# Exploring a minibinder against a DUF2383 protein

A tryptophan sits midway along a helical, largely nonpolar patch of the target, a DUF2383 domain-containing protein from Bacteroidota. Facing it is a 71-residue, three-helix minibinder. All structures and binding outcomes here are computed predictions, not laboratory measurements.

Target: MNTDIEKIEDHLKDLVSKNEDAIKGFEKASENSKQAGIKSYFERKVVDRMQFLRELRAAVPELDLGRVEIEGSAAGTLHRTWMDVKAFFAEDNDEAMLEEAVRGDKAAINDYDKALAETMMPHRLKEIIRAQKEHLQNDLQTTEILENHR

Starting binder: SRRRKIEELYALLRQAIAVAETGDLQKVKAYRDHLKRQVPRFPEDMRPQLEKAIATFDKEIRRLERRLARQ

Modelled complex:
């Protein structure tokens, strides 16, 4: 019983951490992008991920996911450092940032799928998590369109 | 060549990400030391990115050490 609750908490912490890293990553991607439309796309993704965090935190206030002080992970910090190097020296920053956005969204979708596969995850939480996953899946299609219009 | 050094920097940072993802204290320590040895081999304008990676690893090492001390 306590192990099942810990598993649910771990999944939720992973989703929060993924979204916090994504916000920082998309802010960086917007800073590094050159085309106004691509910058605006990344700024919209920041707003969307902030809303995801609000929804997750509001759904389980008893876990105090905000007070856990989920900082950007070491891997996330290093990834943003890598993005800065890429943008500073890359020939086509917009392509590089769009490619990293695809990689990040696919990784997030994997974590969303793990949470949805957890049989002990409350149905109410699954509804929230599923809706956020569908949003990310639609984002992958949008990113493909932006890459093709380059 | 400057382009070759840029490619080396990409590879070092991509590997740093992979090492951090392992969560393995000994691998993180070893790679942090590897990064420290790499700094002098790079032009000064590339060194801050390596130093930022080293600082990130130093922080992660402290976090992993605290986790092990709880056992």
């Amino acid at each position: 019983m306590n192990t099942d609750i810990e598993k649910i908490e771990d999944h939720l912490k992973d989703l929060v951490s993924k979204n916090e890293d994504a916000i920082k990553g998309f802010e960086k991607a917007s800073e590094n992008s050159k085309q106004a439309g691509i910058k605006s796309y990344f700024e919209r993704k920041v707003v969307d991920r902030m809303q995801f965090l609000r929804e997750l935190r509001a759904a389980v206030p008893e876990l105090d996911l905000g007070r856990v002080e989920i900082e950007g992970s070491a891997a996330g910090t290093l990834h943003r450092t890598w993005m800065d190097v890429k943008a500073f020296f890359a020939e086509d920053n917009d392509e590089a940032m769009l490619e990293e956005a695809v990689r990040g969204d696919k990784a997030a979708i994997n974590d969303y799928d793990k949470a949805l596969a957890e049989t002990m995850m409350p149905h109410r939480l699954k509804e929230i998590i599923r809706a956020q996953k569908e949003h990310l899946q639609n984002d992958l299609q949008t990113t493909e369109i932006l890459e093709n219009h380059r | 060549s400057r382009r070759r050094k840029i490619e080396e920097l990409y590879a070092l940072l991509r590997q740093a990400i992979a090492v951090a993802e392992t969560g393995d204290l000994q691998k993180v320590k070893a790679y942090r030391d590897h990064l420290k040895r790499q700094v002098p081999r790079f032009p000064e304008d590339m060194r801050p990115q390596l130093e930022k990676a080293i600082a990130t690893f130093d922080k992660e090492i402290r976090r992993l050490e605290r986790r092990l001390a709880r056992q």

Each design is compared with its parent, the best binder so far. Substitutions are always in the binder, whose helices 1 and 3 face the target.

## Design 1

Binder Tyr10 touches target Trp82, Val85 and Lys86; Gln49 touches target Thr81 and Val85; Glu51 has no steady contact. What does p.Tyr10Glu/p.Gln49Gly/p.Glu51Arg do to affinity?

Prediction: Raises it, and this becomes the parent. Glu10 keeps a backbone hydrogen bond to target Trp82 and gains a salt bridge to Lys86, while Gly49 only grazes its former partners. The charge pairing may help, but no substitution is isolated.

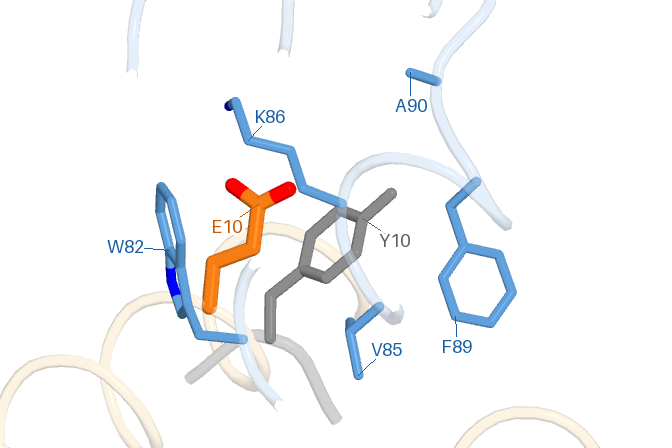
Here p.Tyr10Glu appears with the old side chain gray, the new orange, and target residues including Trp82 and Lys86 blue. Only one of the repeated predictions is pictured each time, with dashes for its possible hydrogen bonds; the description keeps to bonds found in a majority of the models.

## Design 2

Neither the binder's loop residue Gly23 nor Arg51 steadily contacts the target. Would p.Gly23Glu/p.Arg51Glu help or hurt the interaction?

Prediction: Neither, really, so the parent stays. Neither glutamate engages the target, suggesting that Arg51 contributes little to the previous gain.

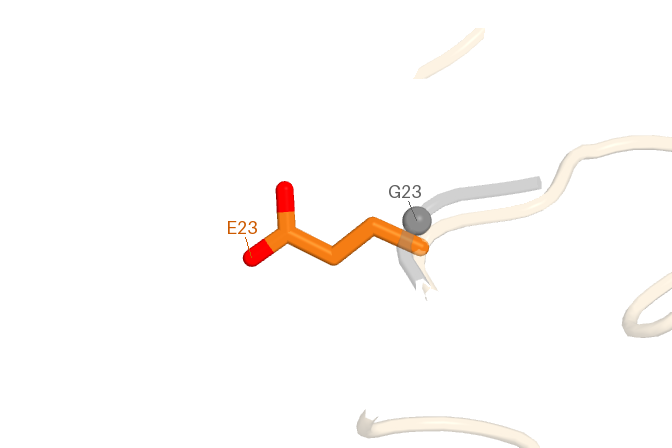
The p.Gly23Glu site, with no target residue close enough to draw.

## Design 3

Binder Arg14 rests against target Trp82 and the like-charged Arg103; Gln26, on helix 2, lacks steady contact. Is p.Arg14Tyr/p.Gln26Glu bad news for binding?

Prediction: No, it's very good news, and both carry forward. Tyr14 lies against target Trp82 and hydrogen-bonds to His79, Glu100 and Arg103. Binder Glu10 switches its salt bridge to target Arg103, while Glu26 finds no partner. Replacing repulsion with a hydrogen-bonding ring plausibly helps, though Tyr14 is not tested alone.

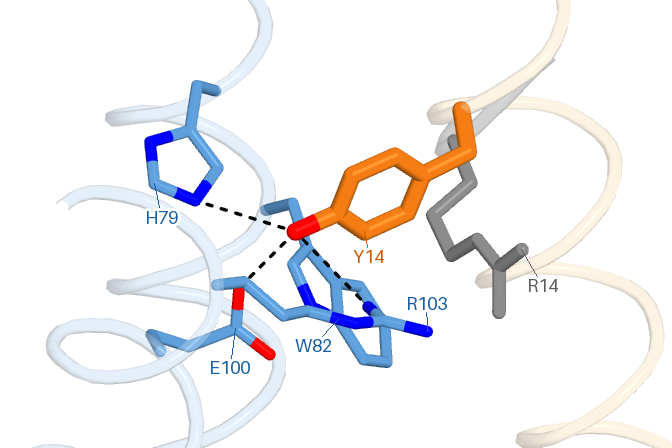
Substitution p.Arg14Tyr beside target His79, Trp82, Glu100 and Arg103.

## Design 4

Binder Ala20 meets target Ala74 and Ala75; Phe57 meets target Leu78. Would p.Ala20Gln/p.Phe57Trp hurt how the binder sticks?

Prediction: Yes, badly. Both keep their partners, but contacts elsewhere disappear, including binder Ala16 with target Leu78. The extra bulk may wedge the helices apart.

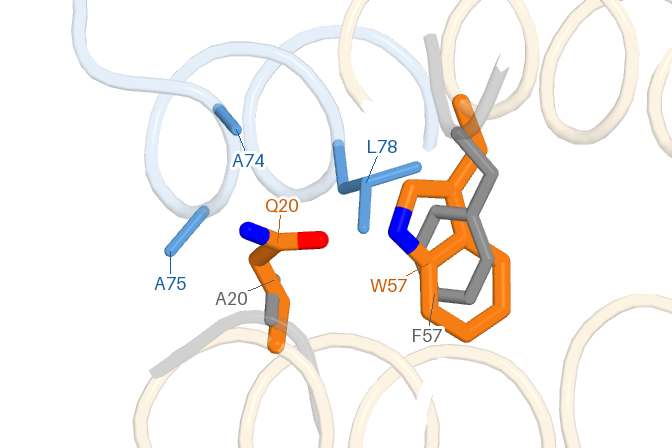
Substitutions p.Ala20Gln/p.Phe57Trp beside target Ala74, Ala75 and Leu78.

## Design 5

Binder Leu9 touches target Val85, and Glu60 touches target Ala74. Does p.Leu9Ala/p.Glu60Ser weaken or strengthen the grip?

Prediction: Weakens it greatly. Ala9 merely brushes target Trp82, and Ser60 scarcely reaches target Ala74. The shorter side chains probably leave nonpolar surface uncovered.

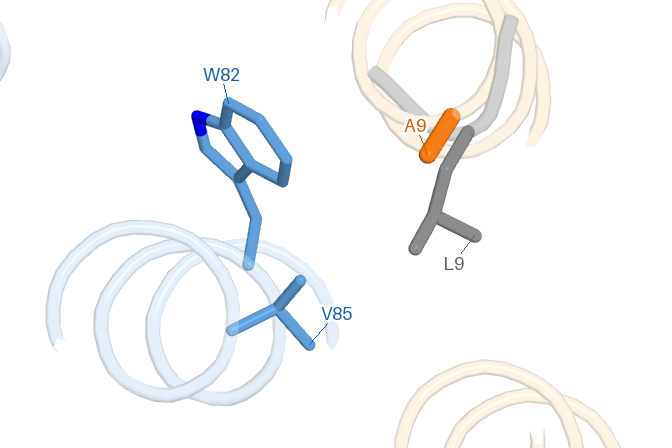
Substitution p.Leu9Ala beside target Trp82 and Val85.

## Design 6

Binder Ala16 touches target Leu78, and Arg63 forms a salt bridge with target Glu69. What does p.Ala16Gly/p.Arg63Glu do to affinity?

Prediction: Nothing meaningful; the parent stays. Gly16 hardly reaches the leucine and the bridge disappears, so both contacts seem dispensable.

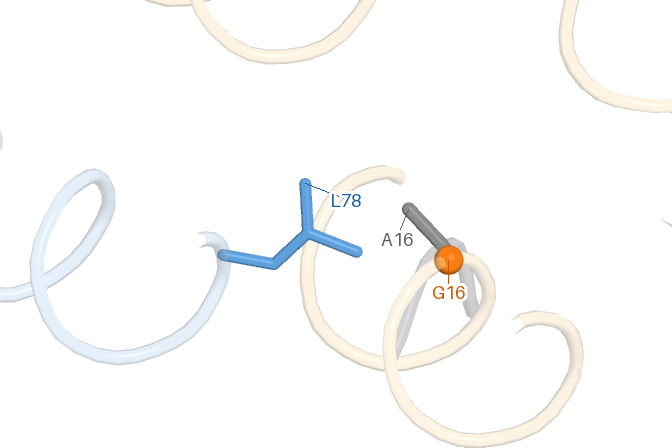
Substitution p.Ala16Gly beside target Leu78.

## Design 7

Binder Glu10 touches target Trp82 and pairs with Arg103; Glu21 meets target Ala75, and Asp45 target Phe89. Would p.Glu10Asp/p.Glu21His/p.Asp45Asn help or hurt?

Prediction: Hurt, severely. Asp10 pairs with target Lys86 instead, His21 keeps its contact, and Asn45 nearly loses its own. Binder Tyr14 loses hydrogen bonds to target His79 and Glu100, a possible cause.

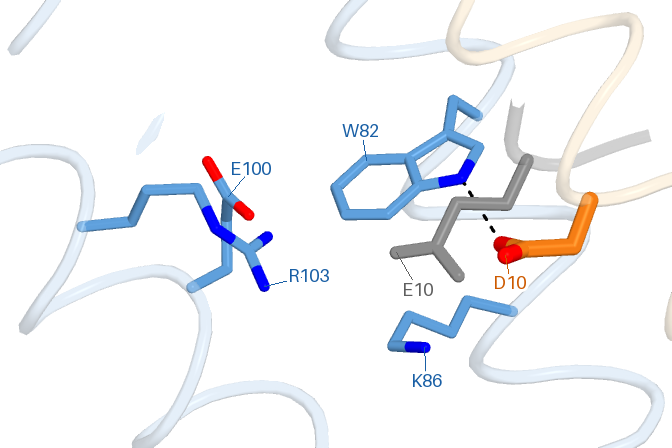
Substitution p.Glu10Asp beside target Trp82, Lys86, Glu100 and Arg103.

## Design 8

Binder Glu10 and Tyr14 together engage target His79, Trp82, Glu100 and Arg103. Is restoring their starting residues, p.Glu10Tyr/p.Tyr14Arg, bad news for binding?

Prediction: Yes, very bad news. Tyr10 returns to target Val85 and Lys86, and Arg14 again puts positive charge near target Arg103. Repulsion and lost polar bonds likely combine, supporting the interpretation of design 3.

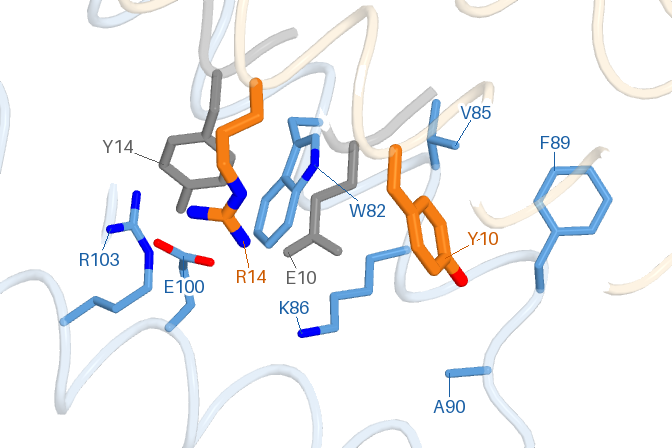
Substitutions p.Glu10Tyr/p.Tyr14Arg beside target Trp82, Lys86 and Arg103.

## Design 9

Binder Ile6 touches target Phe89, Glu10 pairs with target Arg103, and Ala53 grazes target Leu78. Would p.Ile6Leu/p.Glu10Asp/p.Ala53Ile hurt how the binder sticks?

Prediction: Yes, greatly. Leu6 keeps its contact, Asp10 keeps the bridge, and Ile53 presses against target Leu78. However, binder Tyr14 no longer nestles against target His79 and Trp82, suggesting a shifted fit.

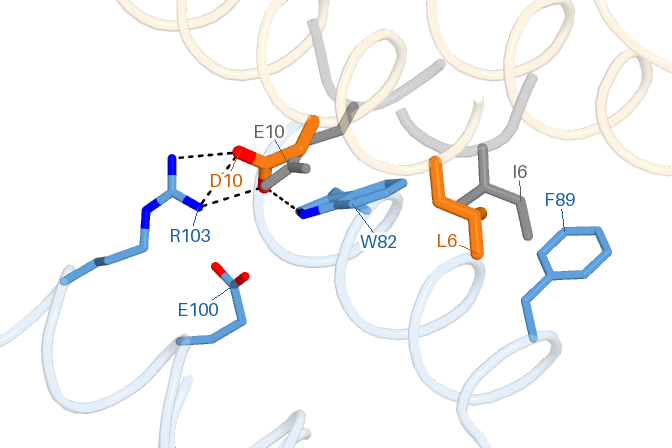
Substitutions p.Ile6Leu/p.Glu10Asp beside target Trp82, Phe89 and Arg103.

## Design 10

Binder Glu10 pairs with target Arg103, Lys52 touches target Thr81, and Ala53 skims target Leu78. Does p.Glu10Arg/p.Lys52Arg/p.Ala53Thr weaken or strengthen the grip?

Prediction: Weakens it sharply. Arg52 gains a salt bridge to target Asp84 and Thr53 meets target Leu78. But Arg10 faces target Arg103, and binder Tyr14 loses target His79, which probably outweighs those gains.

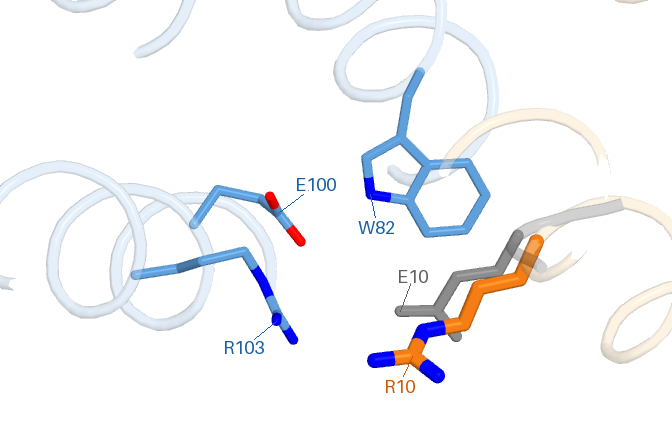
Substitution p.Glu10Arg beside target Trp82, Glu100 and Arg103.

## Design 11

Binder Glu10 bridges to target Arg103, Leu13 touches target Trp82, and Asp45 target Phe89. What does p.Glu10Phe/p.Leu13Ile/p.Asp45Met do to affinity?

Prediction: Lowers it greatly. Phe10 reaches target Val85, Lys86 and Phe89, Ile13 adds target Val85, and Met45 keeps its partner. Added nonpolar contact apparently cannot replace the salt bridge and binder Tyr14's lost hydrogen bonds to target His79 and Arg103.

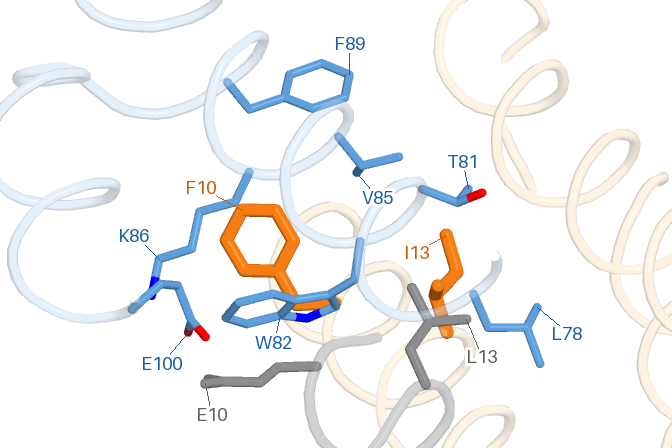
Substitutions p.Glu10Phe/p.Leu13Ile beside target Trp82, Val85 and Phe89.

## Design 12

Binder Glu10 and Tyr14 both contact target Trp82 and Arg103. Would p.Glu10Tyr/p.Tyr14Glu, which swaps them, help or hurt?

Prediction: Hurt, by a wide margin. Tyr10 lies against target Val85 and Lys86, while Glu14 touches only target Trp82. Neither engages the arginine, so the placement of acid and ring appears to matter.

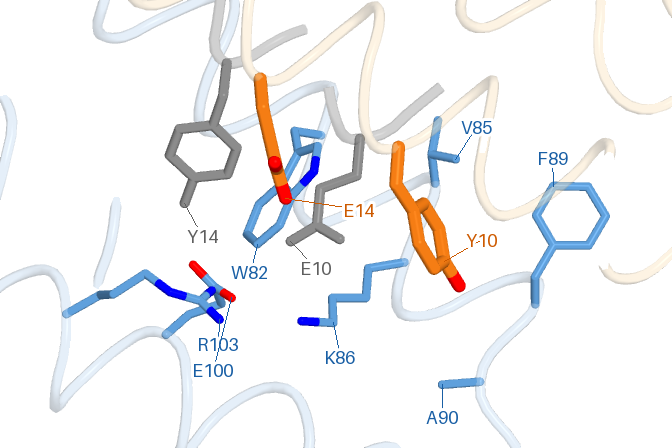
Substitutions p.Glu10Tyr/p.Tyr14Glu beside target Trp82, Lys86 and Arg103.

## Design 13

On binder helix 3, Asp45 touches target Phe89 and Ala53 brushes target Leu78. Is p.Asp45Arg/p.Ala53Ile bad news for binding?

Prediction: Yes, very bad news. Both new residues contact those partners, but binder Leu9 loses target Val85 and binder Ala16 loses target Leu78. Crowding at position 53 would also fit designs 9 and 10, though none isolates it.

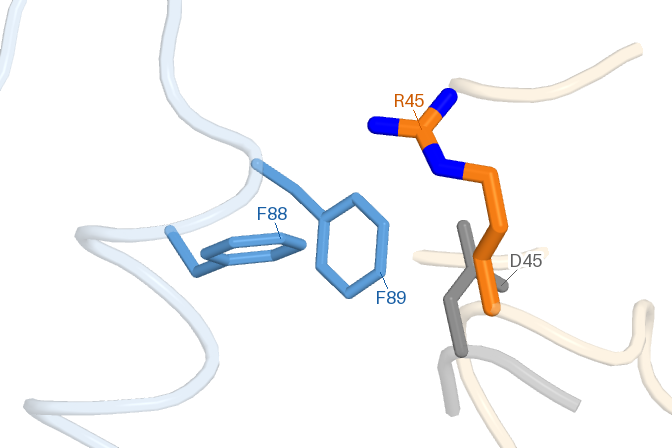
Substitution p.Asp45Arg beside target Phe88 and Phe89.

## Design 14

Binder Tyr31, on helix 2, has no steady target contact; Phe57 leans on target Leu78. Would p.Tyr31Gln/p.Phe57Leu hurt how the binder sticks?

Prediction: No, it should help, actually, and this becomes the parent. Gln31 finds no target partner and Leu57 only grazes target Leu78, so the contacts do not explain the gain.

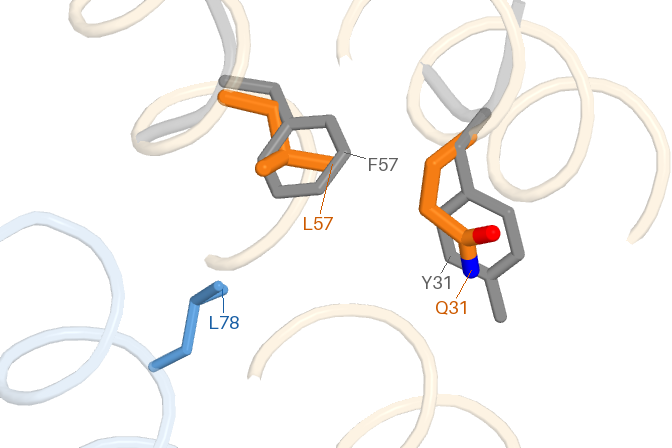
Substitutions p.Tyr31Gln/p.Phe57Leu with target Leu78.

## Design 15

Binder Glu10 pairs with target Arg103, and Met46 touches target Phe89. Does p.Glu10Arg/p.Met46Lys weaken or strengthen the grip?

Prediction: Weakens it greatly. Arg10 replaces the salt bridge with neighboring positive charges, and Lys46 brings a charged side chain against nonpolar target Phe89. Either could be costly.

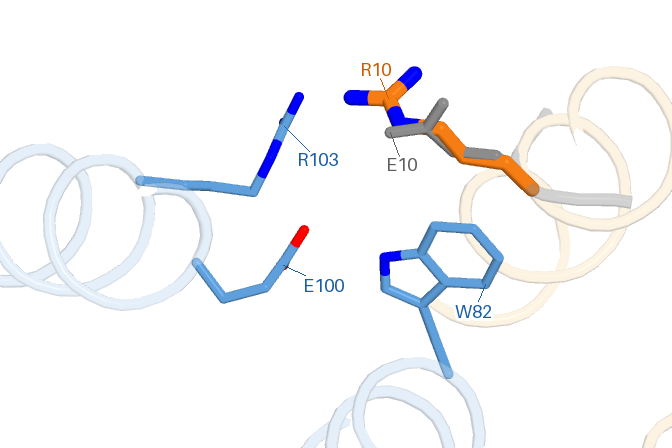
Substitution p.Glu10Arg with target Trp82, Glu100 and Arg103.

## Design 16

Lys27 and His34, on binder helix 2, lack steady target contacts. What does p.Lys27Leu/p.His34Phe do to affinity?

Prediction: Nothing meaningful; the parent stays. Neither new residue engages the target, which likely explains the indifference.

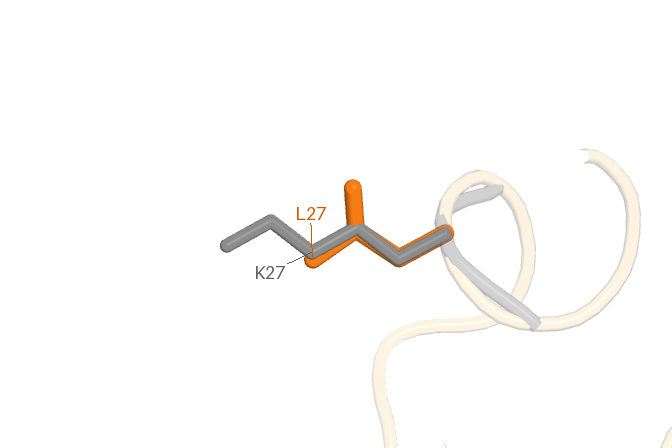
The p.Lys27Leu site, with no target residue near enough to draw.

## Design 17

Binder Glu10 bridges to target Arg103; Ala20 meets target Ala74 and Ala75. Would p.Glu10Tyr/p.Ala20Val help or hurt?

Prediction: Hurt, badly. Val20 adds contact with target Leu78, but Tyr10 trades the bridge for target Val85 and Lys86, and binder Tyr14 loses target His79. Lost polar bonds, crowding at position 20, or both may be responsible.

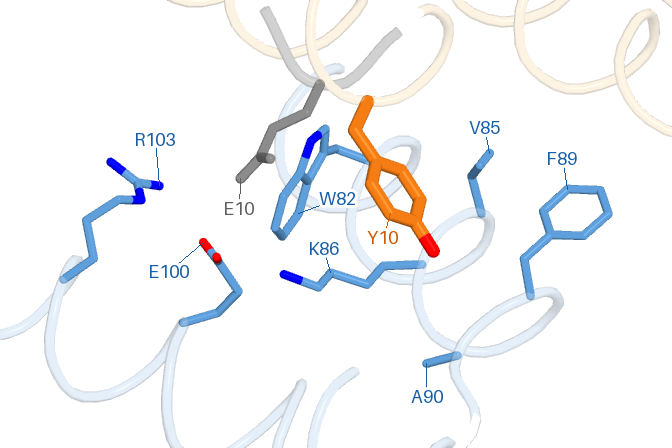
Substitution p.Glu10Tyr beside target Trp82, Val85, Lys86 and Arg103.

## What does this target want from a binder?

Design 14 is the best overall, predicted to bind far better than the start. It carries p.Tyr10Glu/p.Arg14Tyr/p.Gln26Glu/p.Tyr31Gln/p.Gln49Gly/p.Glu51Arg/p.Phe57Leu.

Final binder: SRRRKIEELEALLYQAIAVAETGDLEKVKAQRDHLKRQVPRFPEDMRPGLRKAIATLDKEIRRLERRLARQ

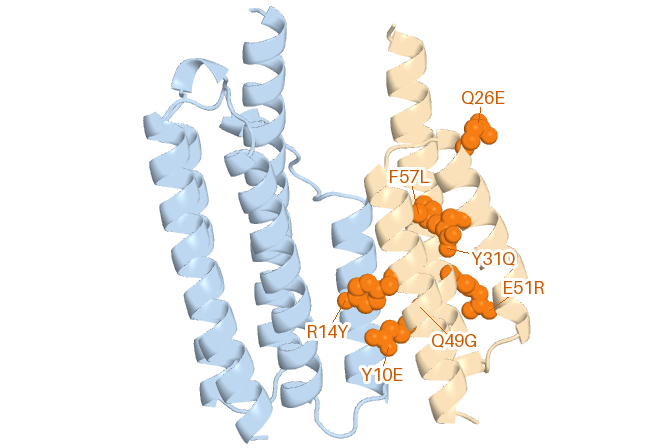
The final complex, with the target pale blue, the binder pale orange, and side chains that differ from the start as orange spheres.

The predictions favor binder Glu10 and Tyr14 against target Trp82. The glutamate pairs with target Arg103, while the tyrosine hydrogen-bonds to target His79, Glu100 and Arg103. Every design replacing Glu10 fares far worse, even with aspartate, although each also changes something else.

Around this pair, the modelled interface is mostly nonpolar. Binder Ile6 and Met46 cover target Phe89, Leu9 covers target Val85, Leu13 meets target Trp82, and Ile17 and Thr56 meet target Leu78. At the edge, binder Lys59 pairs with target Glu71.

The predictions also favor keeping alanine at binder positions 20 and 53, and leucine at 57 together with glutamine at 31. They argue against positive charge at 10 or 14, shortening Leu9 and Glu60 together, and adding contacts at the expense of Tyr14's fit.